Researcher: The target is a Gp49-like PF05973 family protein from Bacteroidales: MDEQIREIFYSEDYESFYSMLNVRQQEKYDYVEHIIKTQRIVNSKFIKKIEGSEFYEARISVGSDEYRTIVFAINASNFVDCSQVLFLNSFLKKDKKQYKKEVRKAEKLIEKYLED

The starting binder is a nanobody: QVQLVESGGGLVQAGDSLRLSCAASGRTSSDYAIGWFRQALGKEREFVAVIRIGRSLTYYTDSVKGRFTISRDNAKNTVYLQMNSLKPEDTAVYYCARLDGVFVSDLFEPEKYDYWGQGTQVTVSS

The two are predicted to dock like this:
């Protein structure tokens, strides 16, 4: 097994969404999680900075469907250097309006986890 | 290093309930799964139920959904399989097993599990 260089922490919102996925969808999520856990430099196909925010998006493709997970790098200013990441919310990407709502949701969620 | 010990098997009648226990010792990881498999005489070992530790996620084979419940007691490091409405076709040796480095597709395949208990016999008479 590849050595783990990042630890993922999961919000309740993420786990709730993940639990409603079917097994094929979950396999794709697990693969992207594995990449994030094990690759120092993660290809932009899987992780990308969300411009104008403190977050990254993890990108999961399942057939023609594109899913996104909002991710926070806990202990570093950039993704390459971080060893702890927080998965906040996840969704099926549809349009810009929905995407902006999900980013704002992540802004609210993060307050709950960083306070503690 | 990891040891798994099953208990709670026995002879019961159709319609009865039984609770199997899987006591674990040795601690190596926070991201693992504990699964129950069963093997009837002359058949291959088959998946029954699994719990992903630390992530409250459970999966069941179709024939036991609604009848069996897998759960964990963190204080005792023990995983349980509550088996209700037992049928003669549930007769088998039941094994608990542990899988480290969890991918969901691996949860259902006995060949992927790293550690196994000795098994406990469950016999359901008609």
């Amino acid at each position: 097994m590849d050595e783990q260089i990042r630890e993922i922490f999961y919000s309740e919102d993420y786990e709730s969404f993940y639990s409603m996925l079917n097994v094929r969808q979950q396999e794709k999520y697990d693969y992207v999680e594995h990449i994030i856990k094990t690759q120092r430099i993660v290809n932009s196909k899987f992780i990308k900075k969300i411009e104008g925010s403190e977050f990254y998006e993890a990108r999961i493709s399942v057939g023609s469907d594109e899913y996104r997970t909002i991710v926070f790098a806990i202990n570093a200013s950039n993704f390459v250097d971080c060893s702890q990441v927080l998965f906040l919310n996840s969704f099926l990407k549809k349009d810009k309006k929905q995407y902006k709502k999900e980013v704002r949701k992540a802004e609210k969620l993060i307050e709950k986890y960083l306070e503690d | 290093q990891v040891q798994l010990v099953e208990s709670g098997g026995g002879l019961v009648q159709a319609g009865d309930s039984l609770r199997l226990s899987c006591a674990a010792s040795g601690r190596t990881s926070s991201d693992y799964a504990i699964g129950w498999f069963r093997q009837a005489l002359g058949k291959e070992r088959e998946f029954v139920a699994v719990i992903r530790i630390g992530r409250s996620l459970t999966y069941y084979t179709d024939s036991v959904k609604g009848r069996f419940t897998i759960s964990r007691d963190n204080a005792k490091n023990t995983v349980y399989l509550q088996m209700n409405s037992l049928k003669p076709e549930d007769t088998a040796v039941y094994y608990c097993a542990r899988l480290d480095g969890v991918f969901v597709s691996d949860l259902f395949e006995p060949e992927k599990y790293d550690y196994w208990g000795q098994g406990t016999q469950v016999t359901v008479s008609s």

Where do they meet?

Modeller: All structures and binding effects here come from computed models, not measurements. The target site is mostly helical, with acidic Glu15, Glu27, Asp30 and Glu33 among tyrosines and Lys37, plus a strand from Glu7 to Tyr10. The nanobody uses its three binding loops, CDR1 to CDR3. Numbering runs sequentially along each chain, without an antibody scheme.

Researcher: Each round is compared with the reference, the best design so far. What about serine in place of Gly101, in the binder's CDR3?

Modeller: Gly101 has no steady target contact. The swap ranks better and enters the reference. Serine finds no steady partner either, so the contacts don't explain the gain.

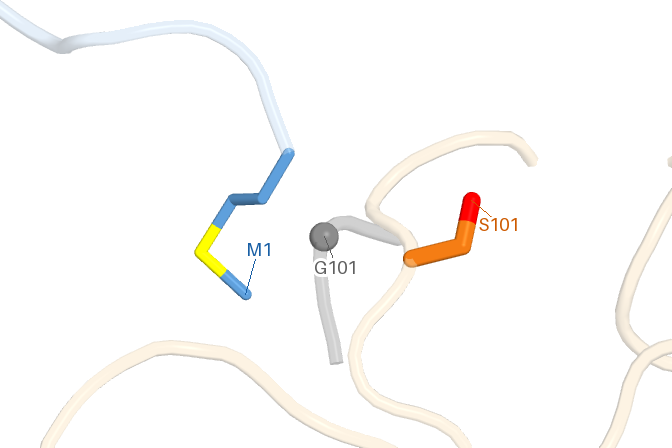
Serine in place of Gly101 near target Met1, with the old residue gray, the new orange and the target blue. In every panel, a dashed line is a polar contact in that particular model; some don't hold up in repeat predictions, and the text doesn't count them.

Researcher: And serine in place of Leu57, in CDR2?

Modeller: Leu57 rests against target Tyr18 and Ser19. This is predicted to be harmful. Serine only grazes Tyr18, and the lost packing probably outweighs a new contact between binder Phe103 and target Tyr31.

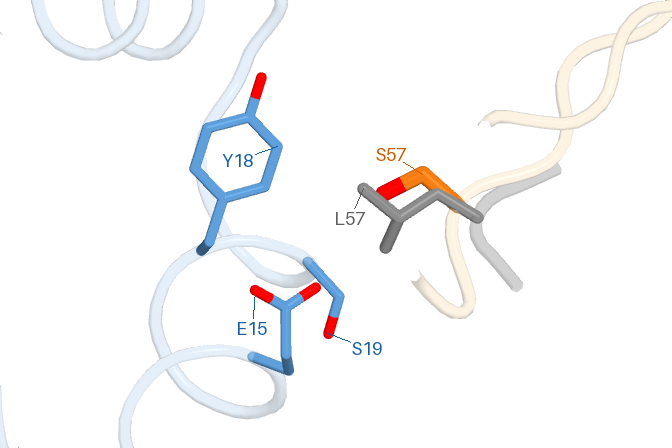
Serine in place of Leu57, with target Glu15, Tyr18 and Ser19.

Researcher: What does isoleucine in place of Val102 do?

Modeller: That CDR3 valine just brushes target Asp30. The variant ranks worse. Isoleucine reaches target His34, so an added contact need not help; the cause of the drop is unclear.

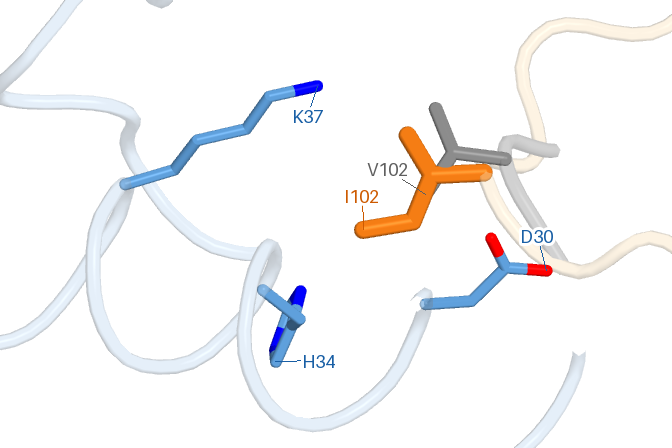
Isoleucine in place of Val102, with target Asp30, His34 and Lys37.

Researcher: Histidine in place of Asp100, in the same loop?

Modeller: Asp100 only skims target Met1. The swap ranks far worse. Histidine makes no steady contact, the binder shifts, and its Leu57 leaves target Ser19. The aspartate may support the loop's shape.

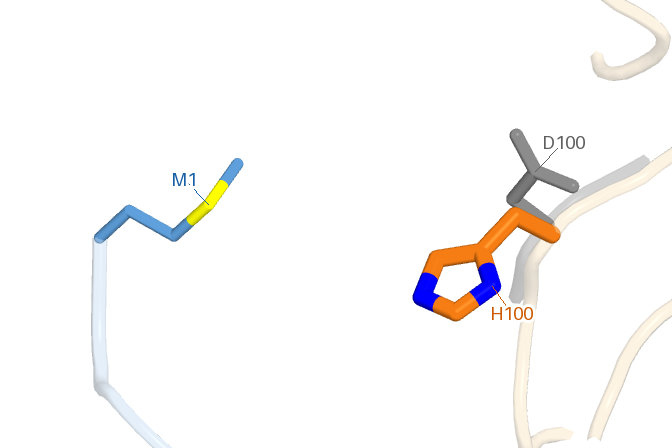
Histidine in place of Asp100, near target Met1.

Researcher: How about leucine in place of Arg55, asparagine in place of Leu57 and glycine in place of Val104, together?

Modeller: In CDR2, Arg55 lies against target Tyr10 and forms salt bridges with Glu15 and Glu33, while Leu57 covers Tyr18 and Ser19. CDR3's Val104 meets target Val23, Gln26 and Glu27, its backbone hydrogen-bonding to Asp30. The trio ranks far worse, with no reliable binding pose. Lost charge and packing could both contribute.

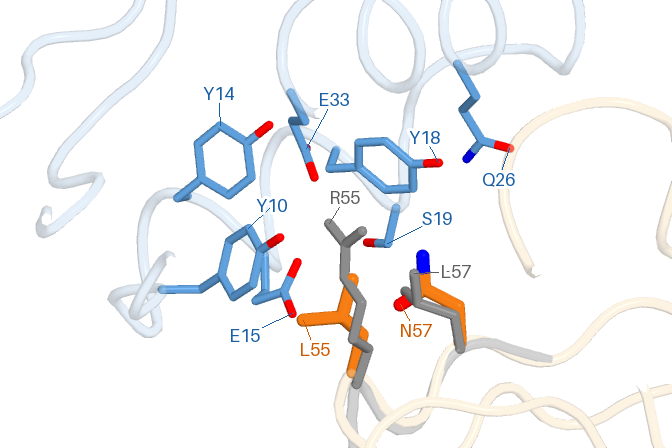
Leucine in place of Arg55 and asparagine in place of Leu57, overlaid on the earlier pose near target Glu15, Tyr18 and Glu33.

Researcher: And glutamine in place of Arg55, alone?

Modeller: Replacing that partner of target Glu15 and Glu33 is predicted to weaken binding greatly. The binder cannot be placed with confidence. Glutamine is polar but neutral, which suggests this acidic patch needs a positive charge.

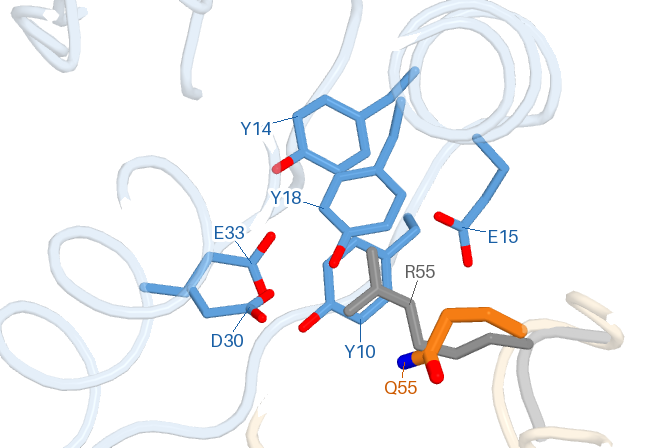
Glutamine in place of Arg55, overlaid on the earlier pose near target Glu15 and Glu33.

Researcher: What of tryptophan in place of both Arg52 and Arg55, with histidine in place of Phe103?

Modeller: Arg55 has its glutamate partners, and CDR2's Arg52 pairs with target Asp30 and hydrogen-bonds to Tyr18. CDR3's Phe103 leans on target Asp30 and His34. This round ranks far worse and yields no trustworthy pose. Trading positive charges for bulky rings is a plausible cause, though no swap is isolated.

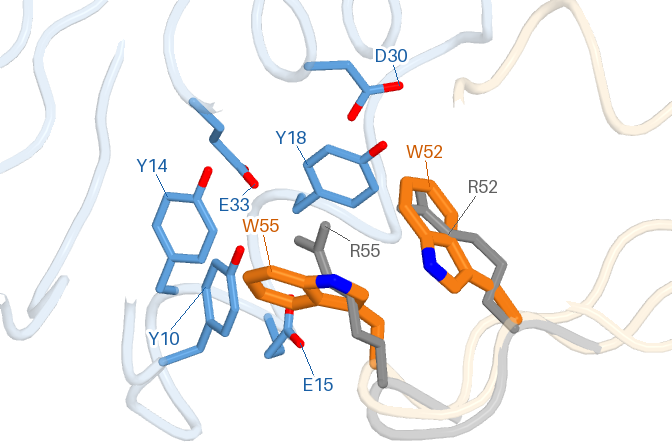
Tryptophan in place of Arg52 and Arg55, overlaid on the earlier pose near target Tyr18, Asp30 and Glu33.

Researcher: Phenylalanine in place of Tyr59, in CDR2?

Modeller: Tyr59 sits against target Gln26 and hydrogen-bonds to it. The swap is predicted to weaken binding. Phenylalanine hardly reaches Gln26, so the missing hydroxyl probably secures that contact.

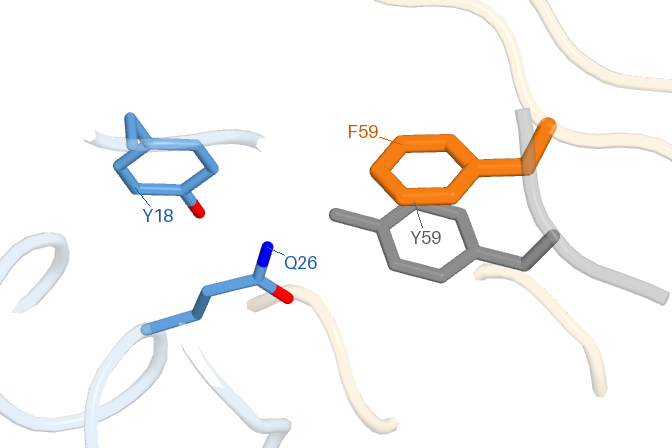
Phenylalanine in place of Tyr59, with target Tyr18 and Gln26.

Researcher: Consider isoleucine in place of Leu57, threonine in place of Phe103 and lysine in place of Ser105.

Modeller: Leu57 contacts target Tyr18 and Ser19, Phe103 contacts target Asp30 and His34, and CDR3's Ser105 hydrogen-bonds to target Glu27. The combination is predicted to be very harmful. Its pose is too uncertain to show which swap is responsible.

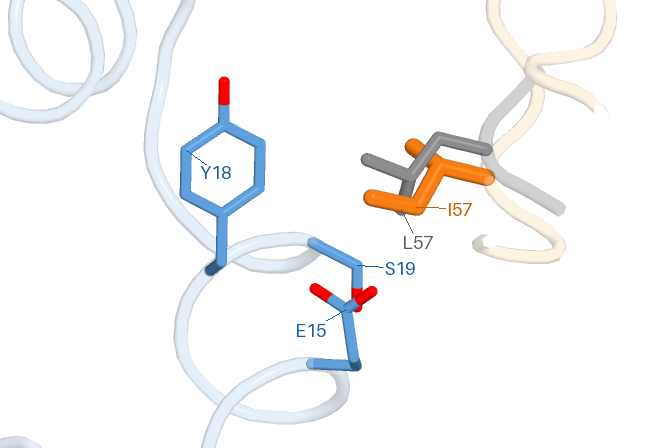
Isoleucine in place of Leu57, with target Glu15, Tyr18 and Ser19.

Researcher: How about lysine in place of Arg55, threonine in place of Leu57 and proline in place of Val102?

Modeller: Arg55 bridges target Glu15 and Glu33, Leu57 covers target Tyr18 and Ser19, and Val102 brushes target Asp30. The set ranks better, and all three join the reference. Lys55 pairs with target Asp30 and Glu33 and lies along Tyr10, Tyr14 and Tyr18. Thr57 keeps target Tyr18, and Pro102 meets target Met1. Lysine's charged tip and flexible chain may suit acids set among rings, but this round cannot divide the credit.

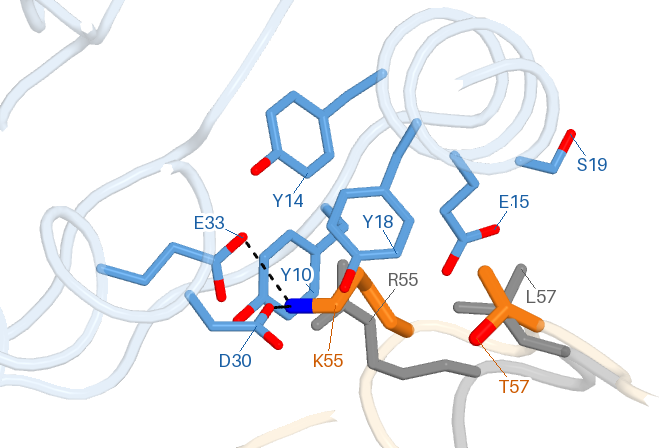
Lysine in place of Arg55 and threonine in place of Leu57, with target Tyr10, Tyr14, Tyr18, Asp30 and Glu33.

Researcher: And asparagine in place of Ser101?

Modeller: Ser101 now lightly touches target Met1. The variant ranks far better and becomes the reference. Asparagine rests on target Lys37 and hydrogen-bonds to it, while binder Ser30 gains hydrogen bonds to target Glu7 and the Ile8 backbone. Binder Lys55 and Pro102 give up target Asp30 and Met1, respectively. The longer amide probably reaches where glycine and serine cannot, perhaps settling CDR1 against the strand.

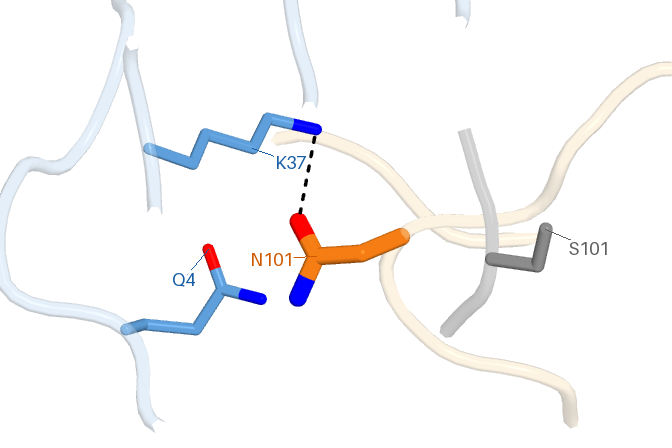
Asparagine in place of Ser101 near target Gln4 and Lys37, with the earlier binder overlaid on the variant's pose.

Researcher: What about leucine in place of Ser30, serine in place of Gly54 and tyrosine in place of Ser56?

Modeller: CDR1's Ser30 makes those strand bonds and touches target Phe9. In CDR2, Gly54 skims target Tyr10 and Glu15, and Ser56 hydrogen-bonds to that glutamate. Together the swaps rank far worse. Leu30 still touches the strand and Ser54 meets target Tyr10, but Tyr56 has no steady partner. The hydrogen bonds from positions 30 and 56 vanish, as does binder Lys55's to target Tyr10, which may jointly explain the drop.

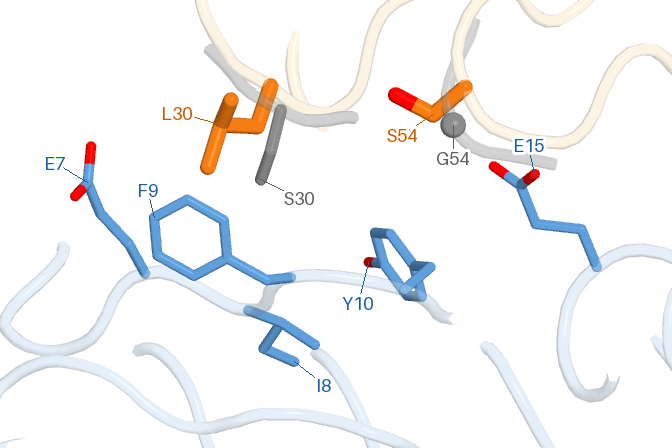
Leucine in place of Ser30 and serine in place of Gly54, with target Glu7 to Tyr10 and Glu15.

Researcher: Lysine in place of Ser29, in CDR1?

Modeller: Ser29 only grazes target Glu7. The swap is predicted to be harmless but no help, so the reference keeps serine. Lysine brushes target Gln4 and Glu7 without a salt bridge, suggesting a peripheral position.

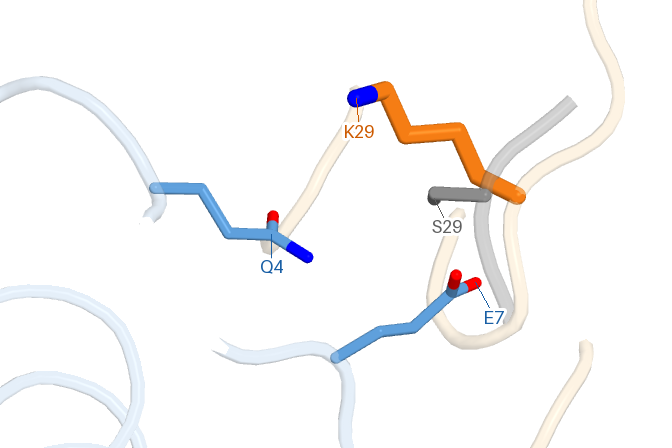
Lysine in place of Ser29, with target Gln4 and Glu7.

Researcher: What happens with valine in place of Pro102?

Modeller: Pro102 makes only glancing contact with target Asp30. Restoring valine ranks far worse. Its own contact is similar, but binder Asn101 and Lys55 lose their hydrogen bonds to target Lys37 and Tyr10. Proline's rigid ring probably holds CDR3 in a useful shape.

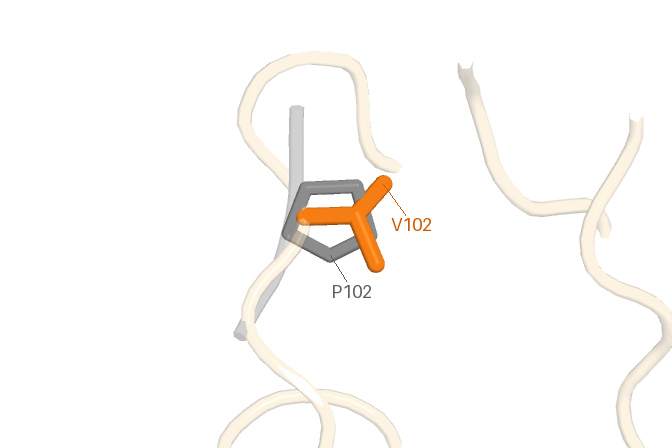
Valine in place of Pro102, with no target residue close enough to draw.

Researcher: And proline in place of Asn101?

Modeller: Asn101 holds target Lys37. This is predicted to weaken binding sharply. Proline touches target Met1 instead, and contacts rearrange in both other loops. It lacks a hydrogen-bonding side chain, which supports the amide's likely importance.

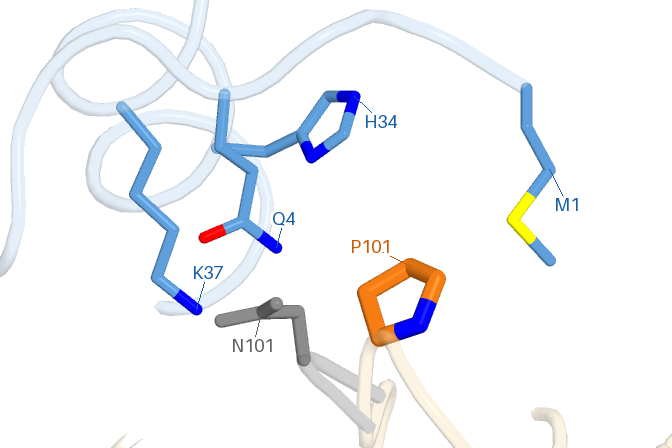
Proline in place of Asn101, with target Met1, Gln4, His34 and Lys37.

Researcher: Isoleucine in place of Asp31, in CDR1?

Modeller: Asp31 touches target Tyr10 and forms a salt bridge with Lys37, though it lies near the like-charged Glu33. The swap is predicted to be very harmful, leaving no dependable pose. The salt bridge apparently matters more than any repulsion.

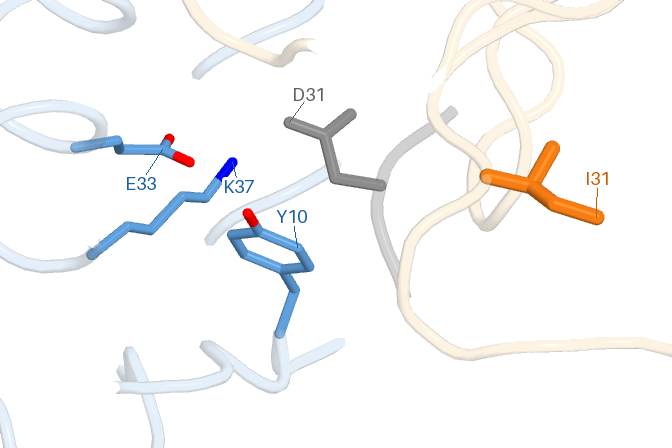
Isoleucine in place of Asp31, overlaid on the earlier pose near target Tyr10, Glu33 and Lys37.

Researcher: How does tryptophan in place of Phe103 fare?

Modeller: Phe103 now nestles against target Glu27, Asp30, Tyr31 and His34. Tryptophan ranks far worse. It keeps all but Glu27, to which binder Ser105 also loses its backbone hydrogen bond. The larger ring may nudge the loop off the helix.

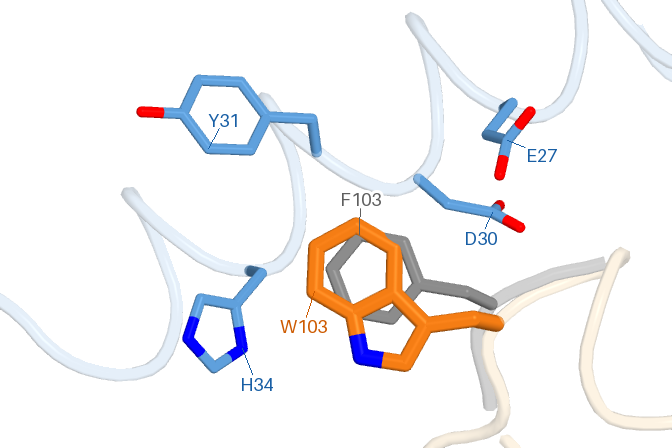
Tryptophan in place of Phe103, with target Glu27, Asp30, Tyr31 and His34.

Researcher: And arginine in place of Lys55?

Modeller: Lys55 lies among target Tyr10, Tyr14 and Tyr18, hydrogen-bonding to Tyr10 and pairing with Glu33. The reversal ranks far worse. Arginine bridges target Glu15, Asp30 and Glu33 but loses Tyr14 and the Tyr10 bond, while binder Ser30 and Asp31 lose strand contacts. Its broader head may disturb the fit despite the extra salt bridges.

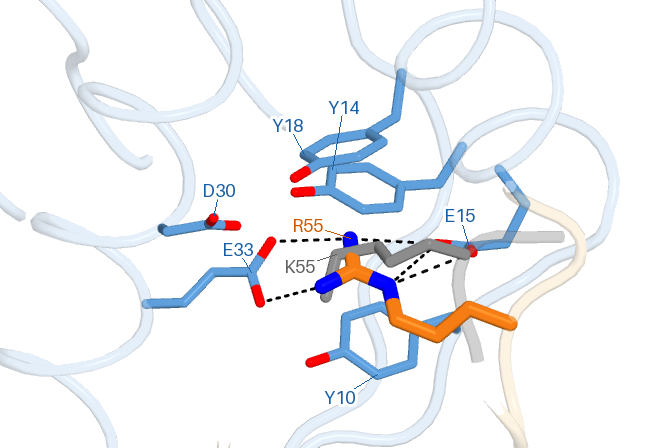
Arginine in place of Lys55, with target Tyr10, Tyr14, Glu15, Asp30 and Glu33.

Researcher: Which design is best overall?

Modeller: The one with lysine in place of Arg55, threonine in place of Leu57, asparagine in place of Gly101 and proline in place of Val102. It ranks far better than the start, with a confidently predicted interface: QVQLVESGGGLVQAGDSLRLSCAASGRTSSDYAIGWFRQALGKEREFVAVIRIGKSTTYYTDSVKGRFTISRDNAKNTVYLQMNSLKPEDTAVYYCARLDNPFVSDLFEPEKYDYWGQGTQVTVSS

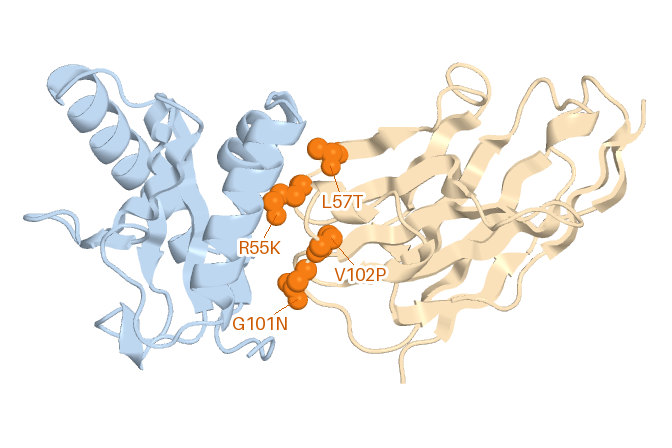
The whole final complex, target pale blue and binder pale orange, with side chains that differ from the start as orange spheres.

Researcher: So what does this target want from a binder?

Modeller: The predictions favor a positive charge at binder position 55, specifically lysine in the final setting, facing target Glu33 and the tyrosines. They favor binder Asp31 and Asn101 as acid and amide partners for target Lys37, rigid proline at 102, phenylalanine over tryptophan at 103, and a tyrosine hydroxyl at 59 for target Gln26.

Binder Ser30, Ser56 and Ser105 supply hydrogen bonds, Arg52 a salt bridge and Val104 nonpolar packing, although no lone swap tests them. Position 57 accommodates leucine or threonine against target Tyr18, while serine ranks worse than leucine.

The predictions disfavor neutralizing positions 31 or 55, histidine at 100, and trading small hydrogen-bonding side chains for bulk. Extra contacts alone are a poor guide, since a swap can add them while loosening another loop's hold.